The target is a protein from Bacteroidota annotated as containing a zinc- or iron-chelating domain.

Target sequence: MEENLNNLPERAKDKHKENKKFFSRLRKKRPKDLDRQMQELHEEEFSRTSCLDCANCCKTTGPLFTNKDIERISKHLKLKPQQFIEQYLRIDEDNDFVLQQVPCAFLAPDNYCLIYEVRPKACREFPHTDRKDFHKISNLTIKNTAICPAAYNIVEEMKRRIKT

Its site combines helical residues (H76, L77, Q83, Q87, Y88) with loop residues (K78, L79 and much of the stretch from A105 to I115), placing hydrophobic side chains beside polar and charged ones. The binder is a 79-residue minibinder.

Starting sequence: SEERARRIAAYREELRQFIETFLRPPVGAVAQARLIYRYYARLGVSNDLLRELLNEAKERVPEEERPHLDTILAVVDAN

Structure prediction before any mutation:
């Protein structure tokens, strides 16, 4: 993971045009079993990588929090939802609930998430490479290759295996 | 042993980092204290050792931060 994080934003930038073209072709001619192939690629990558070795998204970006996330997490922490918002979140320029700052307040020194079992949907699903209708999130996926080494590796392997 | 000493030093450094992040939100110290306690419990750190580390930290932090450490100590004592 540490080697994979090295110069990741620059490596992702170097692949940007290639990735834009690949995903454009993918949207035009979607392979029939794309989502299943993406699930396989996702599982292969995460079988050999660990967020405990990296945690870059927790350190640099943070998730969006939905109202359901806030309700679930505040209950877990024995806080009223409004107390949780005031203590840990802010409203960003898009009117979304986000962390007040990064690194995330719930990130432990060993990269363990203190609220892992109840973590936000965005964190549970990140980098979204195993979701249904994968072809619809190409711009998000390309952005995530600059943040998450697993996302970068999955996209690189995707381009090798999935012909468009 | 040398390995045990390295582990205790790591736990001490980790606690120092928690104190820094714990005190950033102006907040519900009991909830944060429980998270810190659960982290150390998961690692197998005894209540006695954690109490020792917390008392060490109290001697080193500004007076205004000490109540947060007392809250963590209370969580340790309740479990």
């Amino acid at each position: 993971m540490e080697e994979n994080l090295n110069n990741l934003p620059e490596r992702a930038k170097d692949k940007h045009k290639e990735n834009k073209k690949f995903f454009s072709r993918l949207r035009k001619k979607r392979p029939k079993d794309l989502d299943r192939q993406m699930q396989e690629l996702h599982e292969e990558e995460f079988s050999r990588t660990s967020c405990l070795d990296c945690a870059n998204c927790c350190k640099t970006t943070g998730p969006l929090f939905t109202n359901k996330d806030i309700e679930r997490i505040s209950k877990h922490l024995k806080l009223k939802p409004q107390q949780f918002i005031e203590q840990y979140l802010r409203i960003d320029e898009d009117n979304d609930f986000v962390l007040q700052q990064v690194p995330c307040a719930f990130l432990a020194p060993d990269n363990y998430c203190l609220i892992y079992e109840v973590r936000p949907k965005a964190c549970r699903e990140f980098p979204h490479t195993d979701r249904k209708d994968f072809h619809k999130i190409s711009n998000l996926t390309i952005k995530n290759t600059a943040i998450c080494p697993a996302a970068y590796n999955i996209v690189e392997e995707m381009k090798r295996r999935i012909k468009t | 042993s040398e390995e045990r000493a390295r582990r205790i030093a790591a736990y001490r450094e980790e606690l120092r980092q928690f104190i820094e992040t714990f005190l950033r939100p102006p907040v519900g110290a009991v909830a944060q204290a429980r998270l810190i306690y659960r982290y150390y419990a998961r690692l197998g750190v005894s209540n006695d050792l954690l109490r020792e580390l917390l008392n060490e930290a109290k001697e080193r932090v500004p007076e205004e931060e000490r109540p947060h450490l007392d809250t963590i100590l209370a969580v340790v004592d309740a479990n």

At the outset, the binder's first helix rests E14 and F18 on target P109. Its second helix makes the other main contacts, running from V27 at target Q87 to R42 at target D110. Every structure and outcome here reflects how a computational model sees the interface, and none is a laboratory measurement. Each variant is made from, and compared with, the best design so far, called the incumbent.

## Variant 1: R42L

R42L is predicted to diminish binding. Binder R42 forms a salt bridge with target D110 and lies against Y112, whereas the leucine variant cannot be placed on the target with confidence. Leucine is shorter and uncharged, so the likely cost is the loss of a positive partner for D110 at this stage.

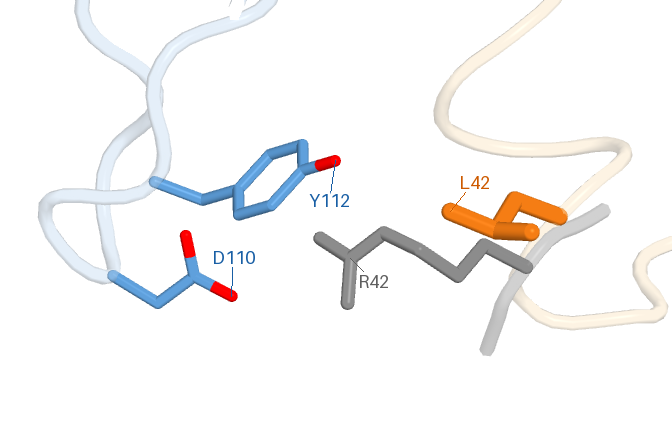
R42L beside target D110 and Y112, with the old side chain in gray, the new one in orange and target residues in blue. Dashes in these pictures mark polar contacts in a single prediction; the discussion ignores those that don't recur across predictions.

## Variant 2: R34D

R34D leaves predicted binding about the same. Binder R34 only grazes target K78, and D34 makes no lasting contact. An acid near a lysine might seem attractive, but the short aspartate forms no salt bridge, and the edit is not kept.

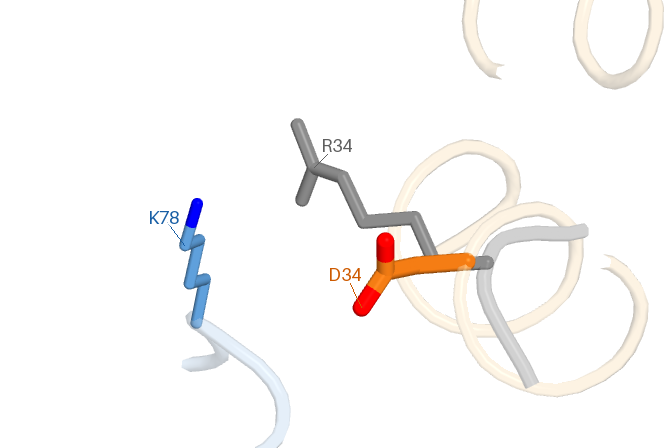
R34D near target K78.

## Variant 3: P25G, A31N, L35F

Together, P25G, A31N and L35F are predicted to diminish binding. In the incumbent, A31 sits against target L77 and L79, L35 nestles among target L77, F106, L114 and I115, and P25 lies in a binder loop without lasting target contact. The variant has no reliable pose. A polar asparagine among leucines, a bulky ring in leucine's place and a more flexible loop are all possible causes.

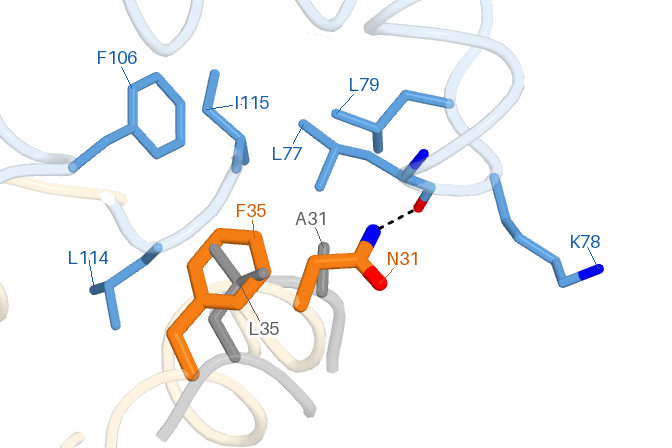
L35F and A31N with target L77, K78, L79, F106, L114 and I115.

## Variant 4: E14D, G28K, Y39P

Binding is predicted to diminish with E14D, G28K and Y39P, and the binder's placement becomes uncertain. Beforehand, E14 leans on target P109, G28 brushes target Q87, and Y39 covers target A108, D110 and L114. Proline is a natural suspect, since it removes the ring and interrupts a helix's backbone hydrogen bonding, but the other edits may contribute.

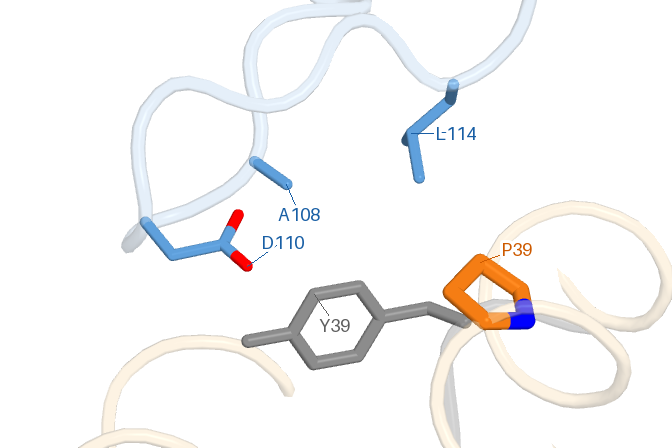
Y39P, laid onto the earlier design's pose, with target A108, D110 and L114.

## Variant 5: Y40F, L43K

The pair Y40F and L43K is predicted to boost binding. Neither binder position previously holds a contact with the target. F40 still has none, but K43 forms a salt bridge with target D110. That charge pairing is the likelier explanation, although the edits are not tested apart. Both pass into the new incumbent.

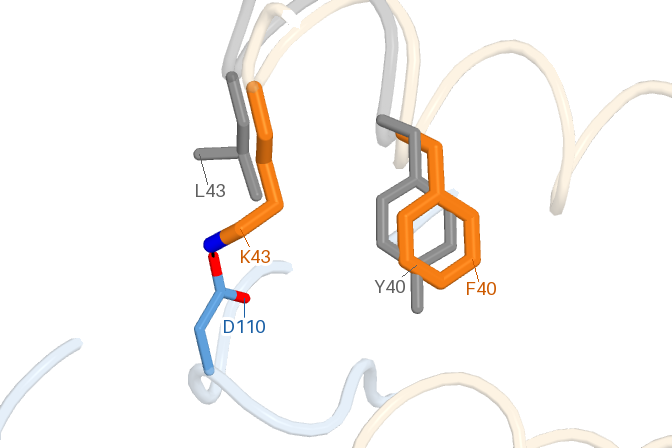
L43K and Y40F with target D110.

## Variant 6: G28I

G28I is predicted to boost binding and is carried forward. Binder G28 skims target L79 and Q87, yet the larger I28 makes no consistent contact. The changes lie elsewhere: binder Q32 gains hydrogen bonding with target Y88, binder F18 reaches target A108, and binder R34 no longer sits close to the similarly charged target K78. Binder R42 loses its salt bridge to target D110, so that bridge is evidently dispensable with K43 present. Replacing flexible glycine may steady the helix, an indirect effect the contacts cannot confirm.

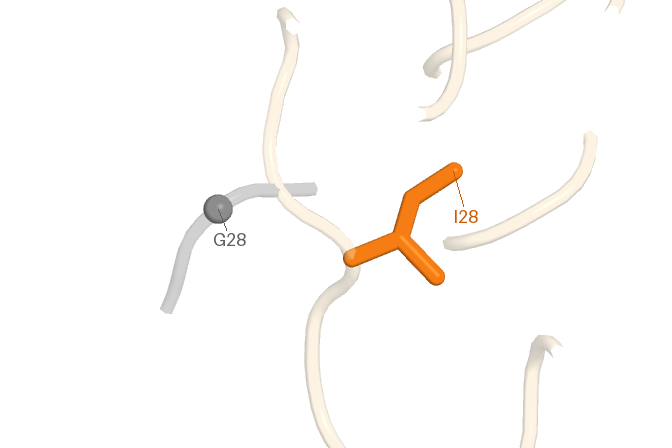
G28I, with the old binder laid onto the new pose and no target residue close enough to be drawn.

## Variant 7: A31M, R34M

Combining A31M with R34M diminishes predicted binding. Binder position 31 trades target L79 for L77, while position 34 loses its faint touch on L77. The pose shifts, bringing binder F22 to target Y88 and binder F18 to target L114. However, binder L35 slips from L77, and binder Q32 loses hydrogen bonds involving target Y88 and the A105 backbone. Methionine may be too long for the space alanine occupies, though its effect is not isolated.

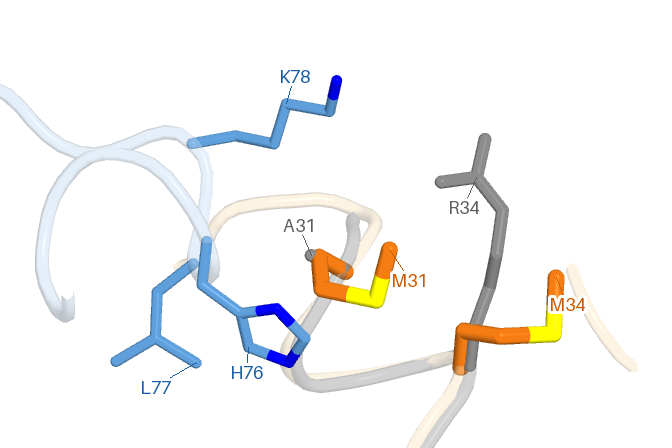
A31M and R34M with target H76, L77 and K78, the old binder laid onto the new pose.

## Variant 8: Y39H

On its own, Y39H is predicted to diminish binding. Tyrosine lies across target A108, P109, D110 and L114, which histidine only skims. The binder shifts, gaining contacts through F18 and F22 but losing A31's contact with target L79 and some of Q32's hydrogen bonds. The smaller, more polar ring seems unable to cover this loop as tyrosine does.

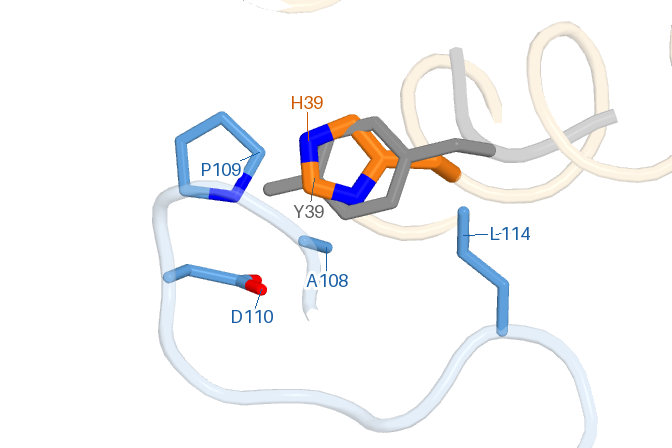
Y39H with target A108, P109, D110 and L114.

## Variant 9: E14T, F18Y, Q32M

With E14T, F18Y and Q32M, predicted binding diminishes. T14 retains the contact with target P109, and Y18 adds target L114 to A108 and P109. M32 touches target Y88 and F106 but cannot reproduce glutamine's hydrogen bonds to Y88 and the A105 backbone. Binder Y39 also exchanges target P109 for Y112. With gains and losses mixed, the contacts do not single out a cause.

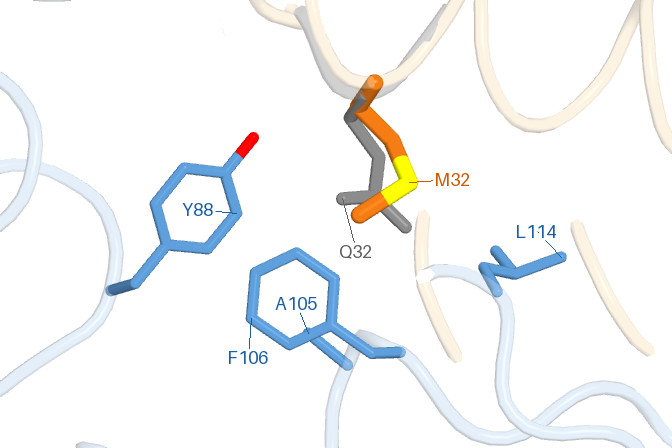
Q32M with target Y88, A105, F106 and L114.

## Variant 10: T21L, R38K, Y39M

T21L, R38K and Y39M are predicted to diminish binding sharply, leaving no dependable pose. In the incumbent, T21 contacts target P103, R38 grazes target H76 and E117, and Y39 spans the target loop around D110. Flexible methionine is plausibly a poor substitute for a broad, flat ring, but the other edits cannot be cleared.

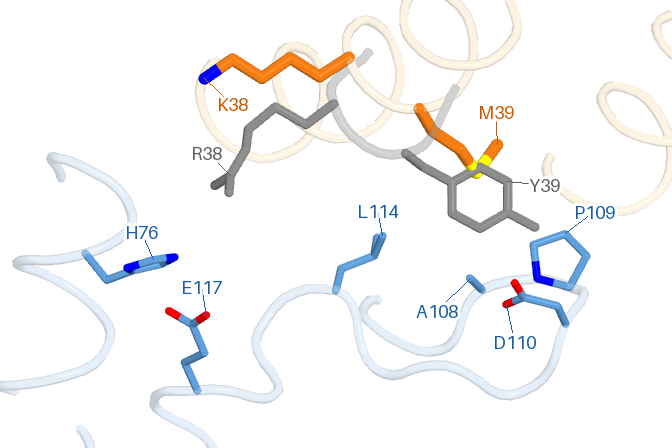
Y39M and R38K with target H76, A108, P109, D110, L114 and E117.

## Variant 11: L35V, Y39M

A steep fall in predicted binding follows L35V and Y39M, and again the binder cannot be confidently placed. L35 and Y39, a helical turn apart, together cover the target's hydrophobic patch and the adjoining loop, both touching target L114. Shortening the leucine while removing the ring probably leaves this surface poorly filled.

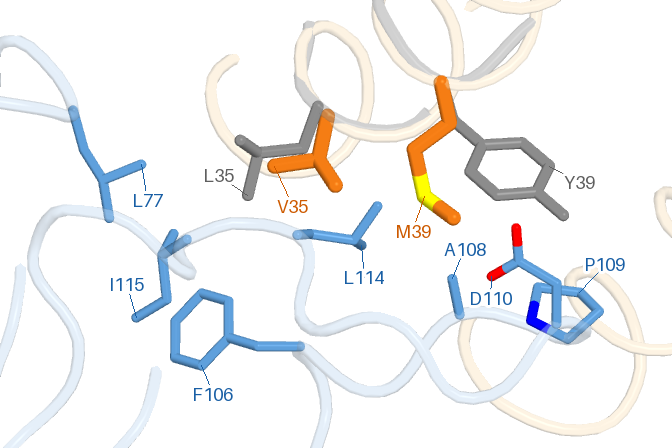
L35V and Y39M, laid onto the earlier design's pose, with target L77, F106, A108, P109, D110, L114 and I115.

## Variant 12: A41K

Predicted binding is essentially unchanged by A41K. Neither alanine nor lysine engages the target, though binder F18 picks up target L114. Unlike K43, this lysine finds no acidic partner, suggesting that placement matters more than added positive charge. The incumbent stays.

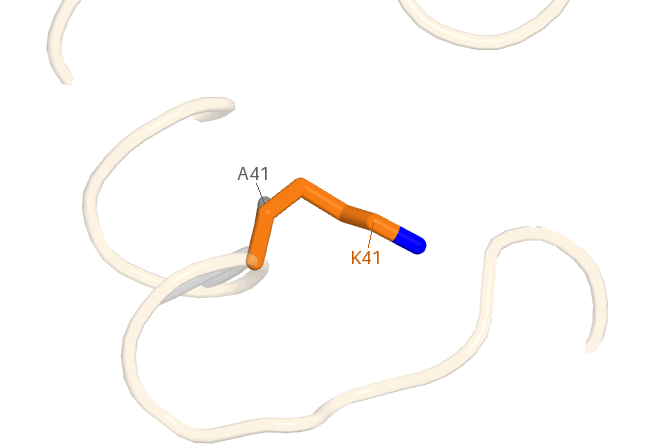
A41K, with no target residue close enough to be drawn.

## Variant 13: F18S, T21Y, F22E

The edits F18S, T21Y and F22E are predicted to diminish binding. S18 only brushes target P109, where phenylalanine covers both A108 and P109. Y21 loses threonine's contact with target P103, and E22 gives up target A105 and L107 for a faint touch on Q101. Replacing aromatic rings with polar groups probably costs hydrophobic burial, though each edit's share is unknown.

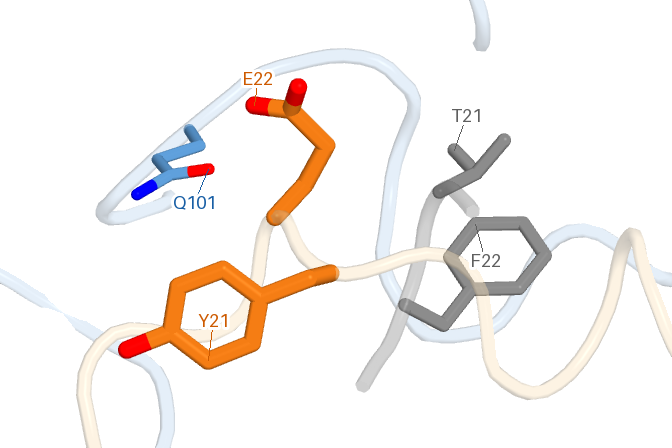
F22E and T21Y with target Q101, the old binder laid onto the new pose.

## Variant 14: R38E

R38E is predicted to boost binding and joins the incumbent. Arginine grazes target H76 and E117, while glutamate makes no lasting contact. The pose shifts: binder F18 gains target L114 and binder F22 gains target Y88 and F106, while binder A31 leaves target L79 and binder Q32 loses some hydrogen bonds. Similar rearrangements accompany the declines in variants 7 and 8, so the contacts do not explain this gain.

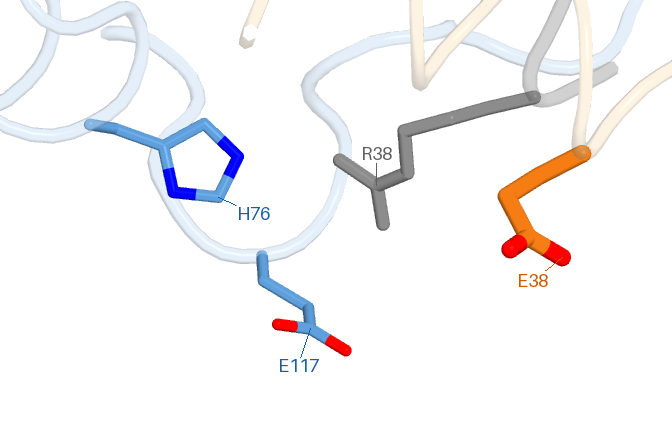
R38E with target H76 and E117.

## Variant 15: E14I, F22V, L35H

Binding is predicted to diminish greatly with E14I, F22V and L35H, and no trustworthy pose emerges. In the incumbent, E14 rests on target P109, F22 contacts target Y88, F106 and L114, and L35 lightly touches target L77, L114 and I115. Shrinking F22 while putting polar histidine beside the same hydrophobic patch may deprive it of suitable partners.

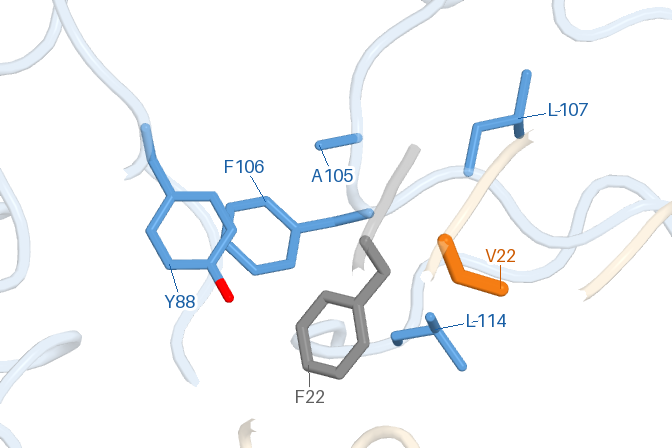
F22V with target Y88, A105, F106, L107 and L114.

## Variant 16: L23P, V27A, Q32M

L23P, V27A and Q32M together boost predicted binding, and all are kept. P23 grazes target Q87, where leucine has no lasting contact, and position 27 moves its light touch from Q87 to L79 and Q83. Q32, which contacts target L77 and L79 and hydrogen-bonds to Q87 and Y88, gives way to a methionine against target F106.

As the pose shifts, binder I28 settles onto target L79 and Q83. Binder F22 leaves target Y88, F106 and L114, and binder E14 approaches the similarly charged target D110. Better hydrophobic seating of the second helix may outweigh these costs. Q32M also appears in variant 9, where predicted binding falls, so its value may depend on the surrounding edits.

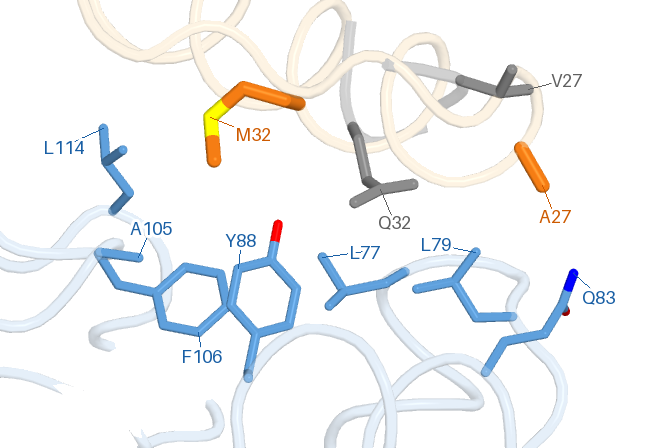
Q32M and V27A with target L77, L79, Q83, Y88, A105, F106 and L114.

## The resulting design

Variant 16 is the best design overall, carrying L23P, V27A, G28I, Q32M, R38E, Y40F and L43K. Its modelled interface is confident, and it is predicted to bind far better than the start.

Final sequence: SEERARRIAAYREELRQFIETFPRPPAIAVAMARLIYEYFARKGVSNDLLRELLNEAKERVPEEERPHLDTILAVVDAN

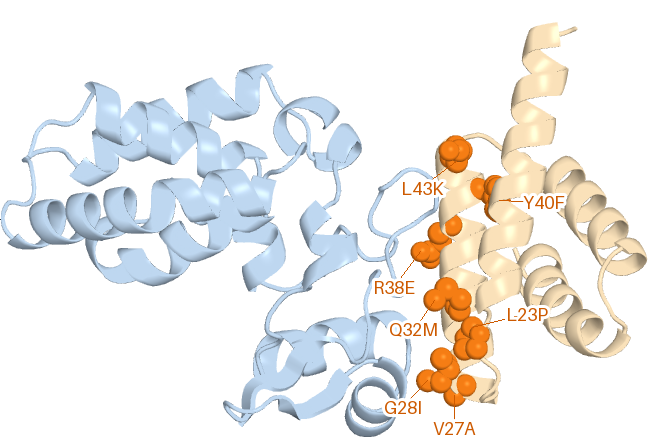
The whole final complex, with the target in pale blue, the binder in pale orange and side chains that differ from the start as orange spheres.

## What this target wants

The predictions favor a hydrophobic face on the binder's second helix. I28 lies across target L79, Q83, Q87 and Y88, small A31 fits against L77 and L79, M32 meets F106, and L35 sits among L77, F106, L114 and I115. Every variant replacing A31 or L35 fares worse, though always alongside other edits.

At the target's loop, the predictions favor aromatic rings and a well-placed positive charge. Binder F18 covers target A108, P109 and L114, helped at P109 by binder E14 and Q17. Binder Y39 lies over target A108 and L114 and hydrogen-bonds to D110, and no tested replacement matches it. Binder K43 supplies the salt bridge to target D110, while binder R42 rests on target Y112. Glutamate is preferred to arginine at binder position 38 for reasons that remain unclear, and the single charge edits at 34 and 41 make little difference.

The changes to avoid, on these predictions, are shrinking Y39, putting polar or differently sized residues at binder positions 31 and 35, stripping the rings from F18 and F22 together, and leaving target D110 without a positive partner.